# Nanobody designs against a Streptomyces DUF397 domain-containing protein

The target is a DUF397 domain-containing protein from Streptomyces: MAHERFHQGDGSARYEGPATVVFPDGREAAVIASLMLRLDPSTVPDFSYDRHSTWGGSLTLAGDDEVDLFDAAPGILRLPDGRVGSFMATSGPREAGCSGLGPAPFGQAWDH

The starting nanobody, numbered sequentially along its chain, is: EVQLVESGGGLVQAGGSLRLSCVASGIILSNNLLAWYRQPPGNERDWVATILLKILDYADSVKGRFTVSRDNAKNTLYLQMNSLEPEDTATYYCWDEEYDIWGQGTLVTVSS

Folding the sequences together gives this model.
């Protein structure tokens, strides 16, 4: 039940739904992501790691996994449709802030 | 000028192996999130593998058969494909997250 919404008025986009976190040690964890892509960093609080991040939000473990989301430093965030992005977790263990390190893996259609 | 150029595709029998290369010019790959995608004939583009620093991630359909790697001295991303199956037939593309740039693709055809 992934939902990707684009707010035409401000150019922001949101992603609400399942995702997978890949940790530096190669382990994976299923999460529910609540993410926002912003056009203007001044309209959204700075994420704790990277003040130039254009996207971020929260990740919550979807089950009783024995992982610490804070170990995603950095991590790969993989969406169900195969879009991927890099991020830094800013807290844990079961809920984490998420600060994007590159472009958001959501909010744009595929273009090739 | 910035570009990615894939090579190494071709016709191979089921069970065979190929190594794809993606050579970058105008950008440095070393710390970027890099990925391989493939587009089977008449189908949507599917994610195959991702590399971020030492973190490796693979689609379930290729896990154990494909290996992604990077040679920083040659500024090249690789995909080693072993135990190829007819379902692996597709045009393979490399992608650099940082610059949101794709290569032109290299065709892999696996005959039964």
């Amino acid at each position: 039940m992934a939902h990707e919404r684009f707010h035409q008025g401000d150019g922001s986009a949101r992603y609400e739904g399942p995702a997978t976190v890949v940790f530096p040690d190669g382990r994976e964890a299923a999460v529910i992501a609540s993410l926002m892509l912003r056009l203007d960093p001044s309209t959204v609080p700075d994420f704790s790691y990277d003040r130039h991040s254009t996207w971020g939000g929260s990740l919550t473990l979807a089950g009783d996994d024995e992982v610490d989301l804070f170990d995603a430093a950095p991590g790969i965030l993989r969406l169900p449709d195969g879009r991927v992005g890099s991020f830094m977790a800013t807290s844990g263990p079961r809920e984490a802030g998420c600060s994007g390190l590159g472009p958001a893996p959501f909010g744009q259609a595929w273009d090739h | 000028e910035v570009q990615l150029v894939e090579s190494g595709g071709g016709l191979v029998q089921a069970g065979g192996s190929l190594r794809l290369s993606c050579v970058a010019s105008g950008i440095i790959l070393s710390n970027n999130l890099l990925a391989w995608y493939r587009q089977p004939p008449g189908n949507e583009r599917d994610w195959v593998a991702t590399i971020l620093l030492k973190i490796l991630d693979y689609a379930d359909s290729v896990k154990g058969r494909f290996t992604v790697s990077r040679d920083n001295a040659k500024n090249t991303l690789y995909l080693q494909m072993n135990s190829l199956e007819p379902e692996d037939t597709a045009t393979y593309y490399c992608w650099d997250e940082e610059y949101d740039i794709w290569g032109q693709g290299t065709l892999v055809t696996v005959s039964s």

None of these binders has been made or tested, and all structures and binding effects are predictions.

Design 1. The predicted verdict on L29S and E97N is improved binding. Binder position 29, in CDR1, has no steady contact before or after. In CDR3, Glu97 lies against target Gly85 and Pro103 and hydrogen-bonds to Ser86, whereas the shorter, neutral Asn97 only grazes target Val84 and Pro103. These contacts do not explain the gain. Both replacements carry forward.

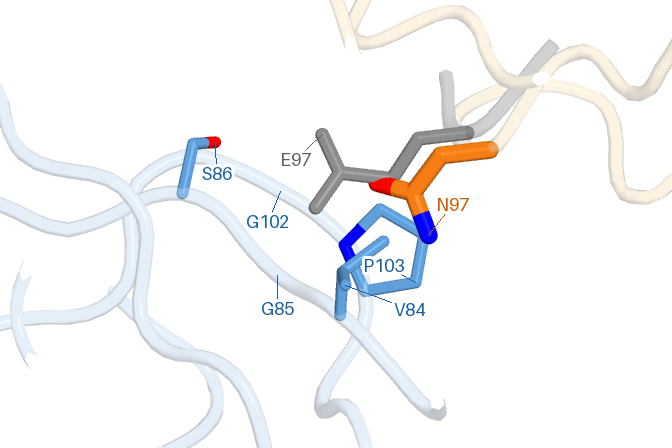
E97N beside target Val84, Gly85, Ser86 and Pro103, with the old side chain gray, the new one orange and target residues blue. Only one of the repeated predictions is pictured each time, with dashes for its possible hydrogen bonds; the text goes by what most predictions agree on, which may be fewer bonds.

Design 2. When L52F and I55M enter the best design so far, predicted binding declines sharply. In CDR2, Leu52 rests on target Pro74, Ile76 and Ser86, while Ile55 covers a hydrophobic target patch of Val22, Phe23, Pro24, Pro74 and Ile76. Both replacements keep the nonpolar character but change the shape. The variant has no reliable bound position, so its contacts cannot be read.

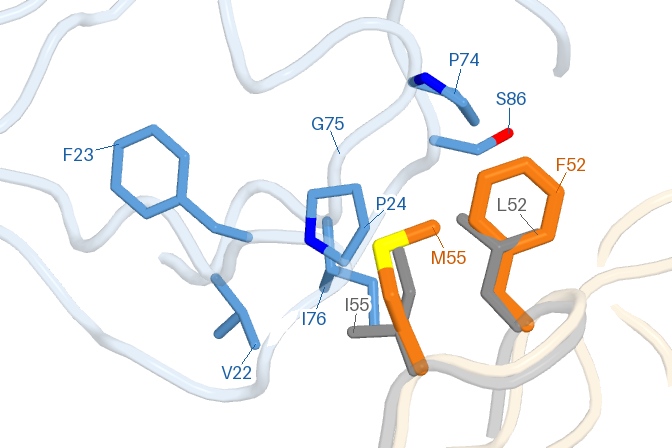
L52F and I55M near target Phe23, Pro24, Pro74 and Ile76.

Design 3. With T50I and L52R installed, the nanobody is expected to be a far inferior binder. Its Thr50 and Leu52 both touch target Ile76 beforehand, and the variant cannot be placed with confidence. A charged arginine may suit this nonpolar surface poorly, though the bulkier Ile50 could also contribute.

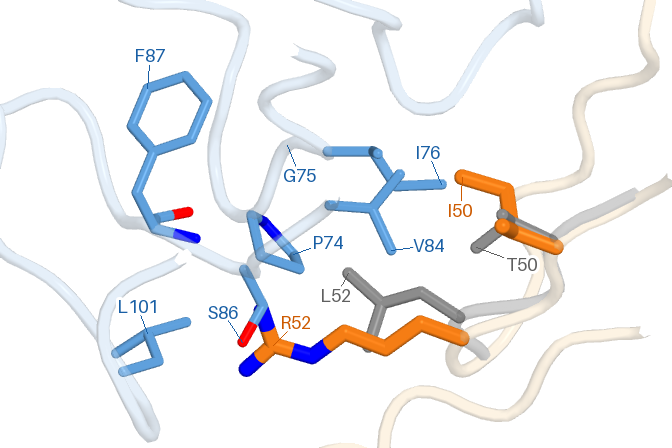
T50I and L52R overlaid on the earlier pose, near target Pro74, Ile76 and Val84.

Design 4. The computed verdict on L52F, I55M and E98Y is greatly reduced binding. Binder Glu98 only brushes target Gly102 and Pro103. Putting an aromatic ring there does not rescue the CDR2 pair from design 2, and the bound arrangement remains uncertain.

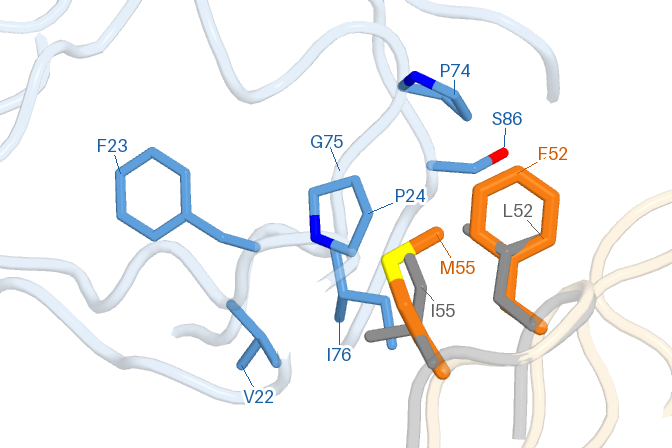
L52F and I55M beside target Val22, Pro74, Ile76 and Ser86.

Design 5. When L33M, I55D and D57K are introduced, modelled binding falls steeply. Binder Leu33 originally lies along target Val84, Gly85 and Ser86, and binder Asp57 forms a salt bridge with target Arg78. No dependable complex emerges. Plausibly, Lys57 repels that arginine and Asp55 brings an unwelcome charge to the hydrophobic patch.

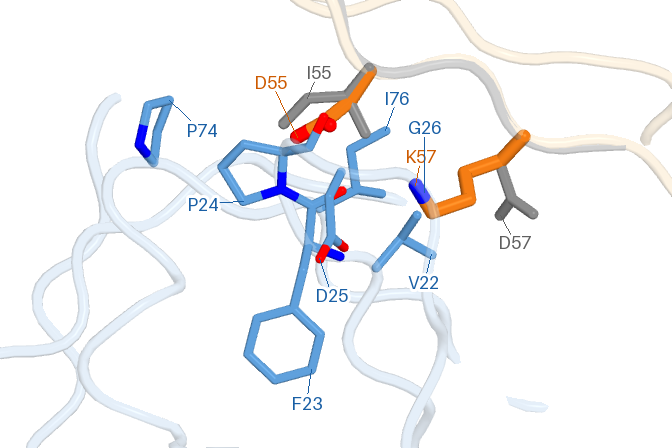
I55D and D57K overlaid on the earlier pose, near target Val22, Phe23 and Pro24.

Design 6. With L33N, L53V and N97M installed, the binder is predicted to be much weaker. The replacements put a polar group where Leu33 meets the target's Val84 to Ser86 strand, shorten the side chain touching target Pro74, and lengthen the lightly engaged Asn97. The new contacts are uncertain, and no single cause can be separated.

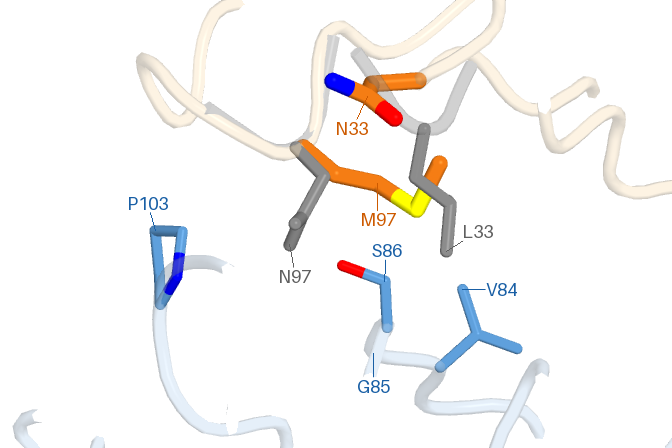
L33N and N97M overlaid on the earlier pose, near target Val84, Ser86 and Pro103.

Design 7. The predicted verdict on L52F, I55M and D100Q is improved binding. Phe52 keeps the leucine's partners and adds target Gly75. Met55 also gains Gly75 while leaving target Val22, and binder Thr50 loosens against target Ile76. Asp100 only skims target Gln108, whereas the neutral Gln100 settles against target Pro103. Only D100Q separates this design from design 2, so it makes the difference in this background, perhaps through the new contact or the removal of a negative charge. All three replacements carry forward.

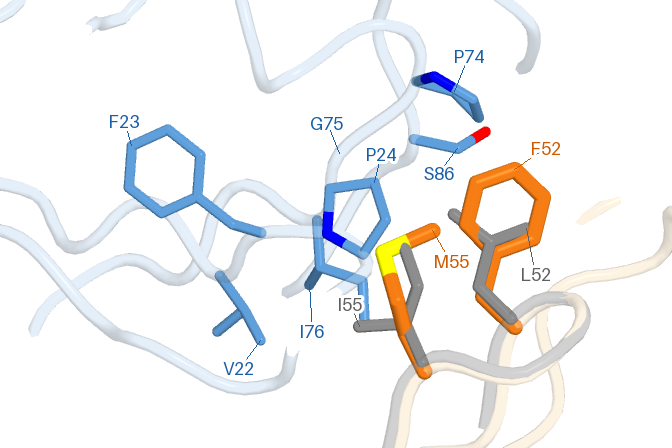
L52F and I55M with target Phe23, Pro24, Pro74, Gly75 and Ile76.

Design 8. When F52Y, L53Y and Q100V enter the best design so far, computed binding drops markedly. Two tyrosines now occupy binder positions that faced target Pro74, and a short, branched valine replaces the glutamine on target Pro103. Crowding or the loss of Gln100 might be responsible, but there is no trustworthy pose to distinguish them.

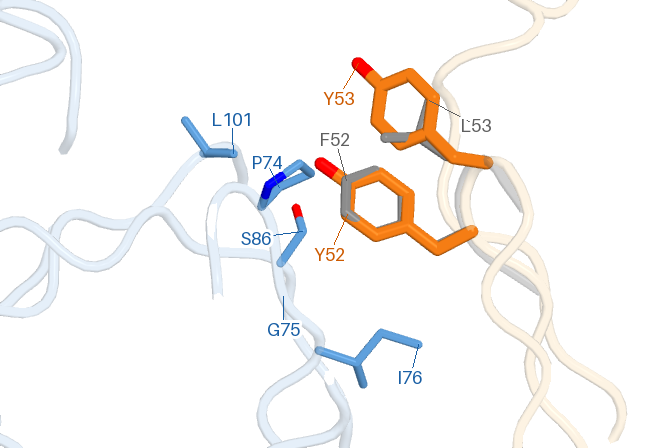
F52Y and L53Y near target Pro74, Gly75 and Ile76.

Design 9. With D57T and N97E installed, the nanobody is expected to bind far less well. Neutral threonine cannot reproduce Asp57's salt bridge to target Arg78, which may matter more than easing the repulsion from nearby target Glu28. Whether Glu97 regains its starting hydrogen bonds is unknown, because the binder's placement is unresolved.

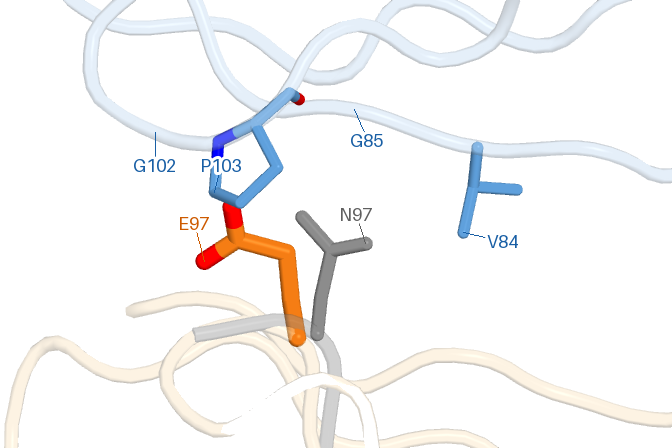
N97E overlaid on the earlier pose, near target Val84, Gly85 and Pro103.

Design 10. The modelled verdict on L33F, T50S and F52Y is much poorer binding. Binder Thr50 has only slight contact with target Ile76 and Val84, whereas Leu33 sits directly on the strand containing Val84. A rigid phenyl ring may fit poorly there, although no credible complex is available to show it.

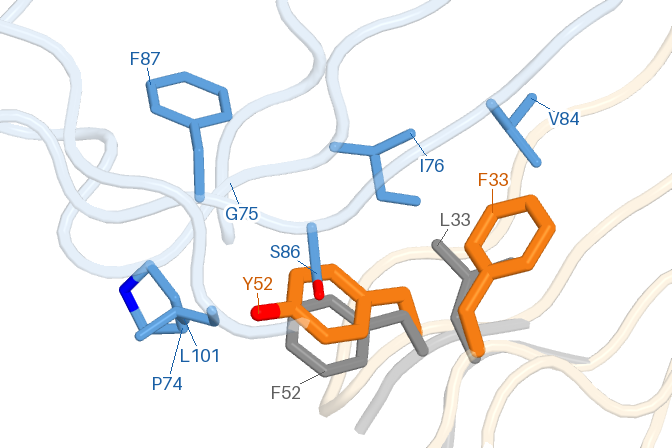
L33F and F52Y overlaid on the earlier pose, near target Ile76, Val84 and Ser86.

Design 11. When S29L, F52Y and N97E are introduced, predicted binding improves. Leu29 returns, still without a steady contact. Tyr52 keeps target Pro74, Ile76 and Ser86 but gives up Gly75. Glu97 replaces asparagine's glancing contacts with packing against target Gly85 and Pro103 and hydrogen bonds to Ser86, including its backbone. Binder Leu33 also gains target Ile76, and binder Trp95 gains target Val84. The hydrogen bonds may help, but design 1 improves while losing them, so the credit belongs to the combination. Since Tyr52 and Glu97 are accommodated here, designs 8 to 10 probably suffer from their other replacements or their background. All three replacements carry forward.

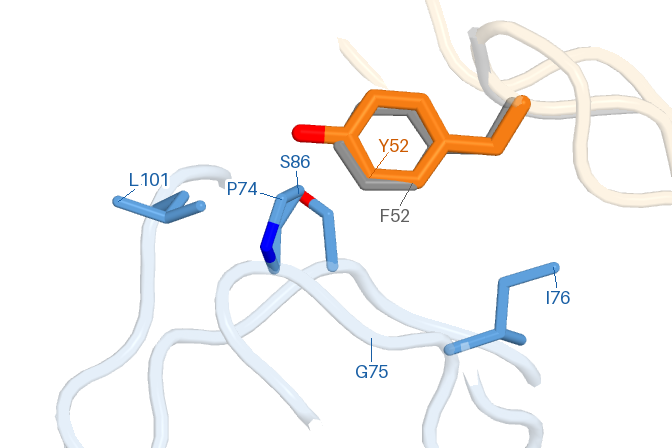
F52Y beside target Pro74, Gly75, Ile76 and Ser86.

Design 12. With L33M, Y52N and L56I installed, the binder is predicted to be far inferior. Its Leu56 hardly reaches target Val22, while Leu33 and Tyr52 both lean on target Ile76 and Ser86. A small, polar Asn52 would probably cover less of this surface, but the new contacts cannot be established.

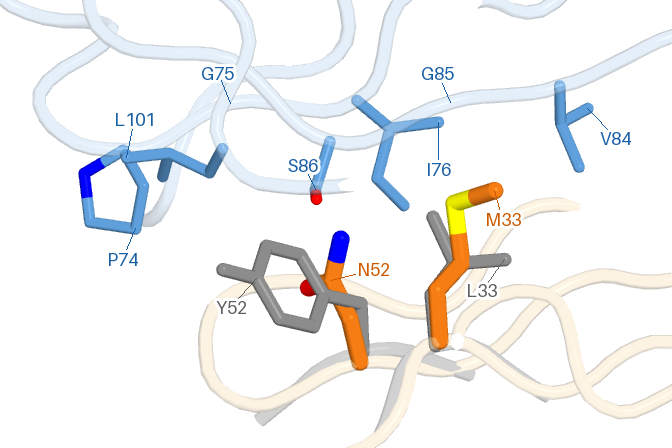
L33M and Y52N overlaid on the earlier pose, near target Pro74, Ile76 and Ser86.

Design 13. The computed verdict on L53V, D57I and E97D is sharply reduced binding. Ile57 has no charge to pair with target Arg78, and the shorter Val53 and Asp97 may fail to reach target Pro74 and Ser86, respectively. These remain inferences, as the variant finds no convincing position.

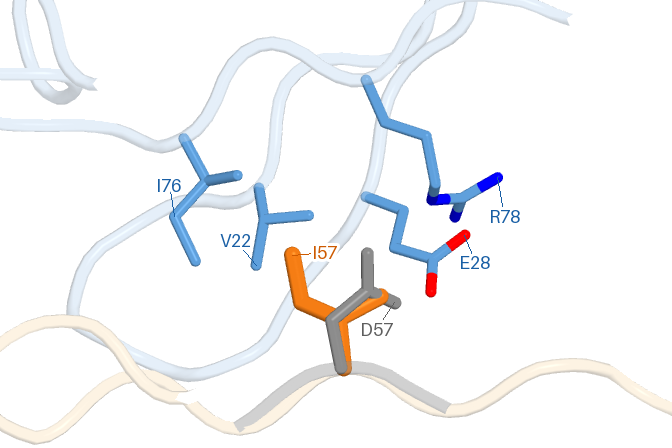
D57I overlaid on the earlier pose, near target Val22, Glu28 and Arg78.

Design 14. When Y52F, L56R and W95R enter the best design so far, expected binding declines greatly. The new interface is undetermined. Phe52 is tolerated in design 7, so suspicion falls on the arginines, which put positive charges where Leu56 grazes target Val22 and Trp95 covers target Val84.

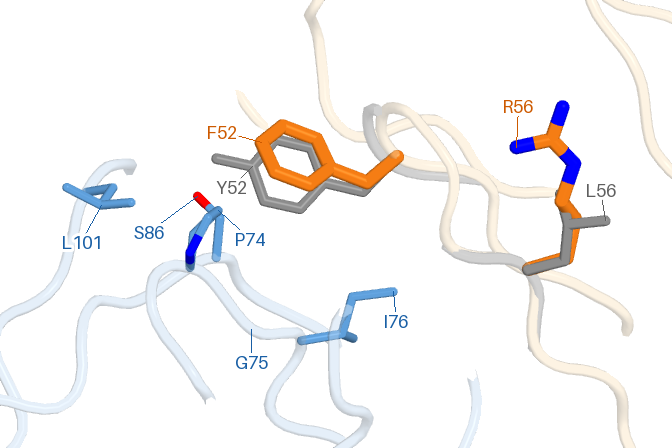
Y52F and L56R overlaid on the earlier pose, with target Pro74, Ile76 and Ser86.

Design 15. With Y52R, E97F and E98D installed, the nanobody is modelled as a much weaker binder. Phenylalanine's side chain cannot make Glu97's hydrogen bonds to target Ser86, and Arg52 trades the ring on target Pro74 and Ile76 for a charge. Either seems a likelier cause than shortening the peripheral Glu98, though no reliable structure confirms this.

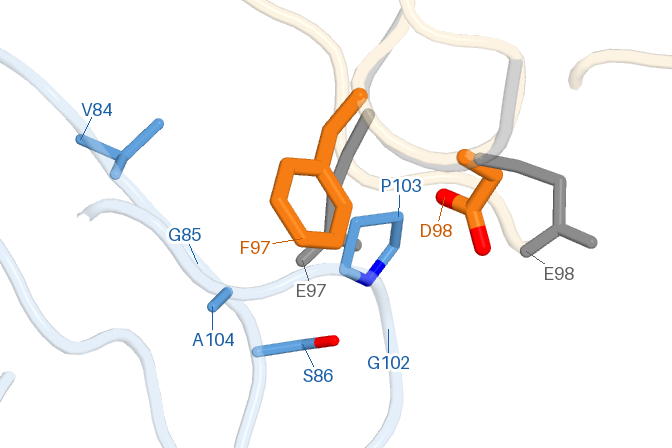
E97F and E98D overlaid on the earlier pose, near target Gly85, Ser86 and Pro103.

Design 16. The predicted verdict on L33Q, Y52V and D57L is a large loss of binding. Of two binder side chains on target Ile76, one becomes polar and the other shrinks, while target Arg78 loses its acidic partner. Any of these could explain why the binder cannot be placed securely.

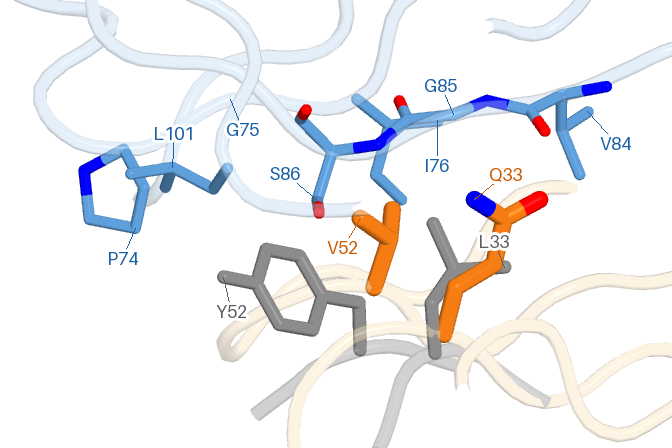
L33Q and Y52V overlaid on the earlier pose, near target Pro74, Ile76 and Gly85.

Design 17. When Y52W, L56I and E97R are introduced, computed binding falls heavily. Tryptophan may be too large for Tyr52's place on target Pro74 and Ile76, and arginine reverses the charge of the side chain that accepts hydrogen bonds from target Ser86. The complex is too uncertain to separate these effects from that of Ile56.

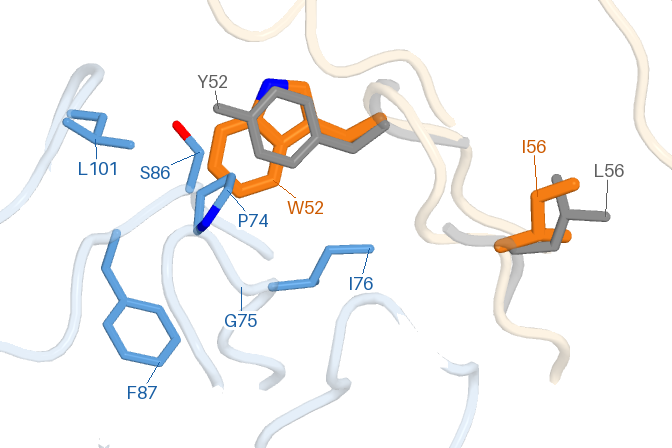
Y52W and L56I overlaid on the earlier pose, with target Pro74, Ile76 and Phe87.

Design 11 is the best overall. It differs from the start by L52Y, I55M and D100Q, has a confidently modelled interface, and is predicted to bind far better.

Its sequence is: EVQLVESGGGLVQAGGSLRLSCVASGIILSNNLLAWYRQPPGNERDWVATIYLKMLDYADSVKGRFTVSRDNAKNTLYLQMNSLEPEDTATYYCWDEEYQIWGQGTLVTVSS

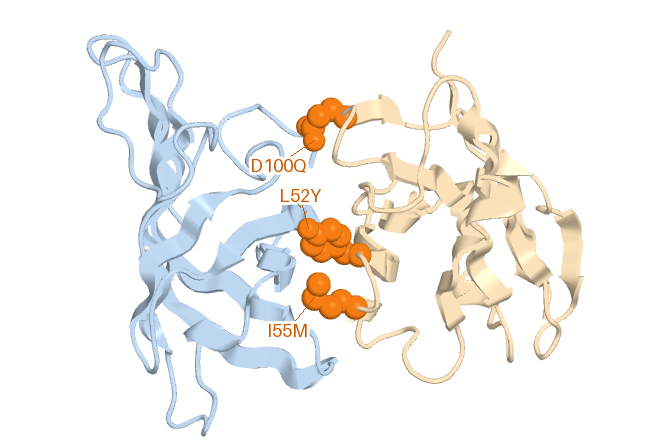
The final complex, with the target pale blue, the binder pale orange and side chains that differ from the start as orange spheres.

The predictions favor a binder that covers the target's nonpolar surface around Pro74 and Ile76 with hydrophobic or aromatic side chains: leucine at 33 and 53, tyrosine or phenylalanine at 52, and methionine at 55. These choices at 52 and 55 succeed only alongside Gln100, which meets target Pro103. The binder's aromatic residues extend the interface, with Trp95 on target Val84, Trp47 on Arg78 and Gly82, and Tyr37 and Trp102 on Trp110. Tyr37 also hydrogen-bonds to the backbone of target Gly82.

Among polar contacts, the predictions favor keeping binder Asp57 for its salt bridge to target Arg78. The best design also uses Glu97 to hydrogen-bond to target Ser86, although asparagine is tolerated there. They disfavor designs that replace Leu33, Leu53 or Asp57, put a charge at 52, 55 or 95, or use a small side chain or tryptophan at 52. Each of those changes appears only together with others, so the warnings are firmer for the combinations than for any single replacement.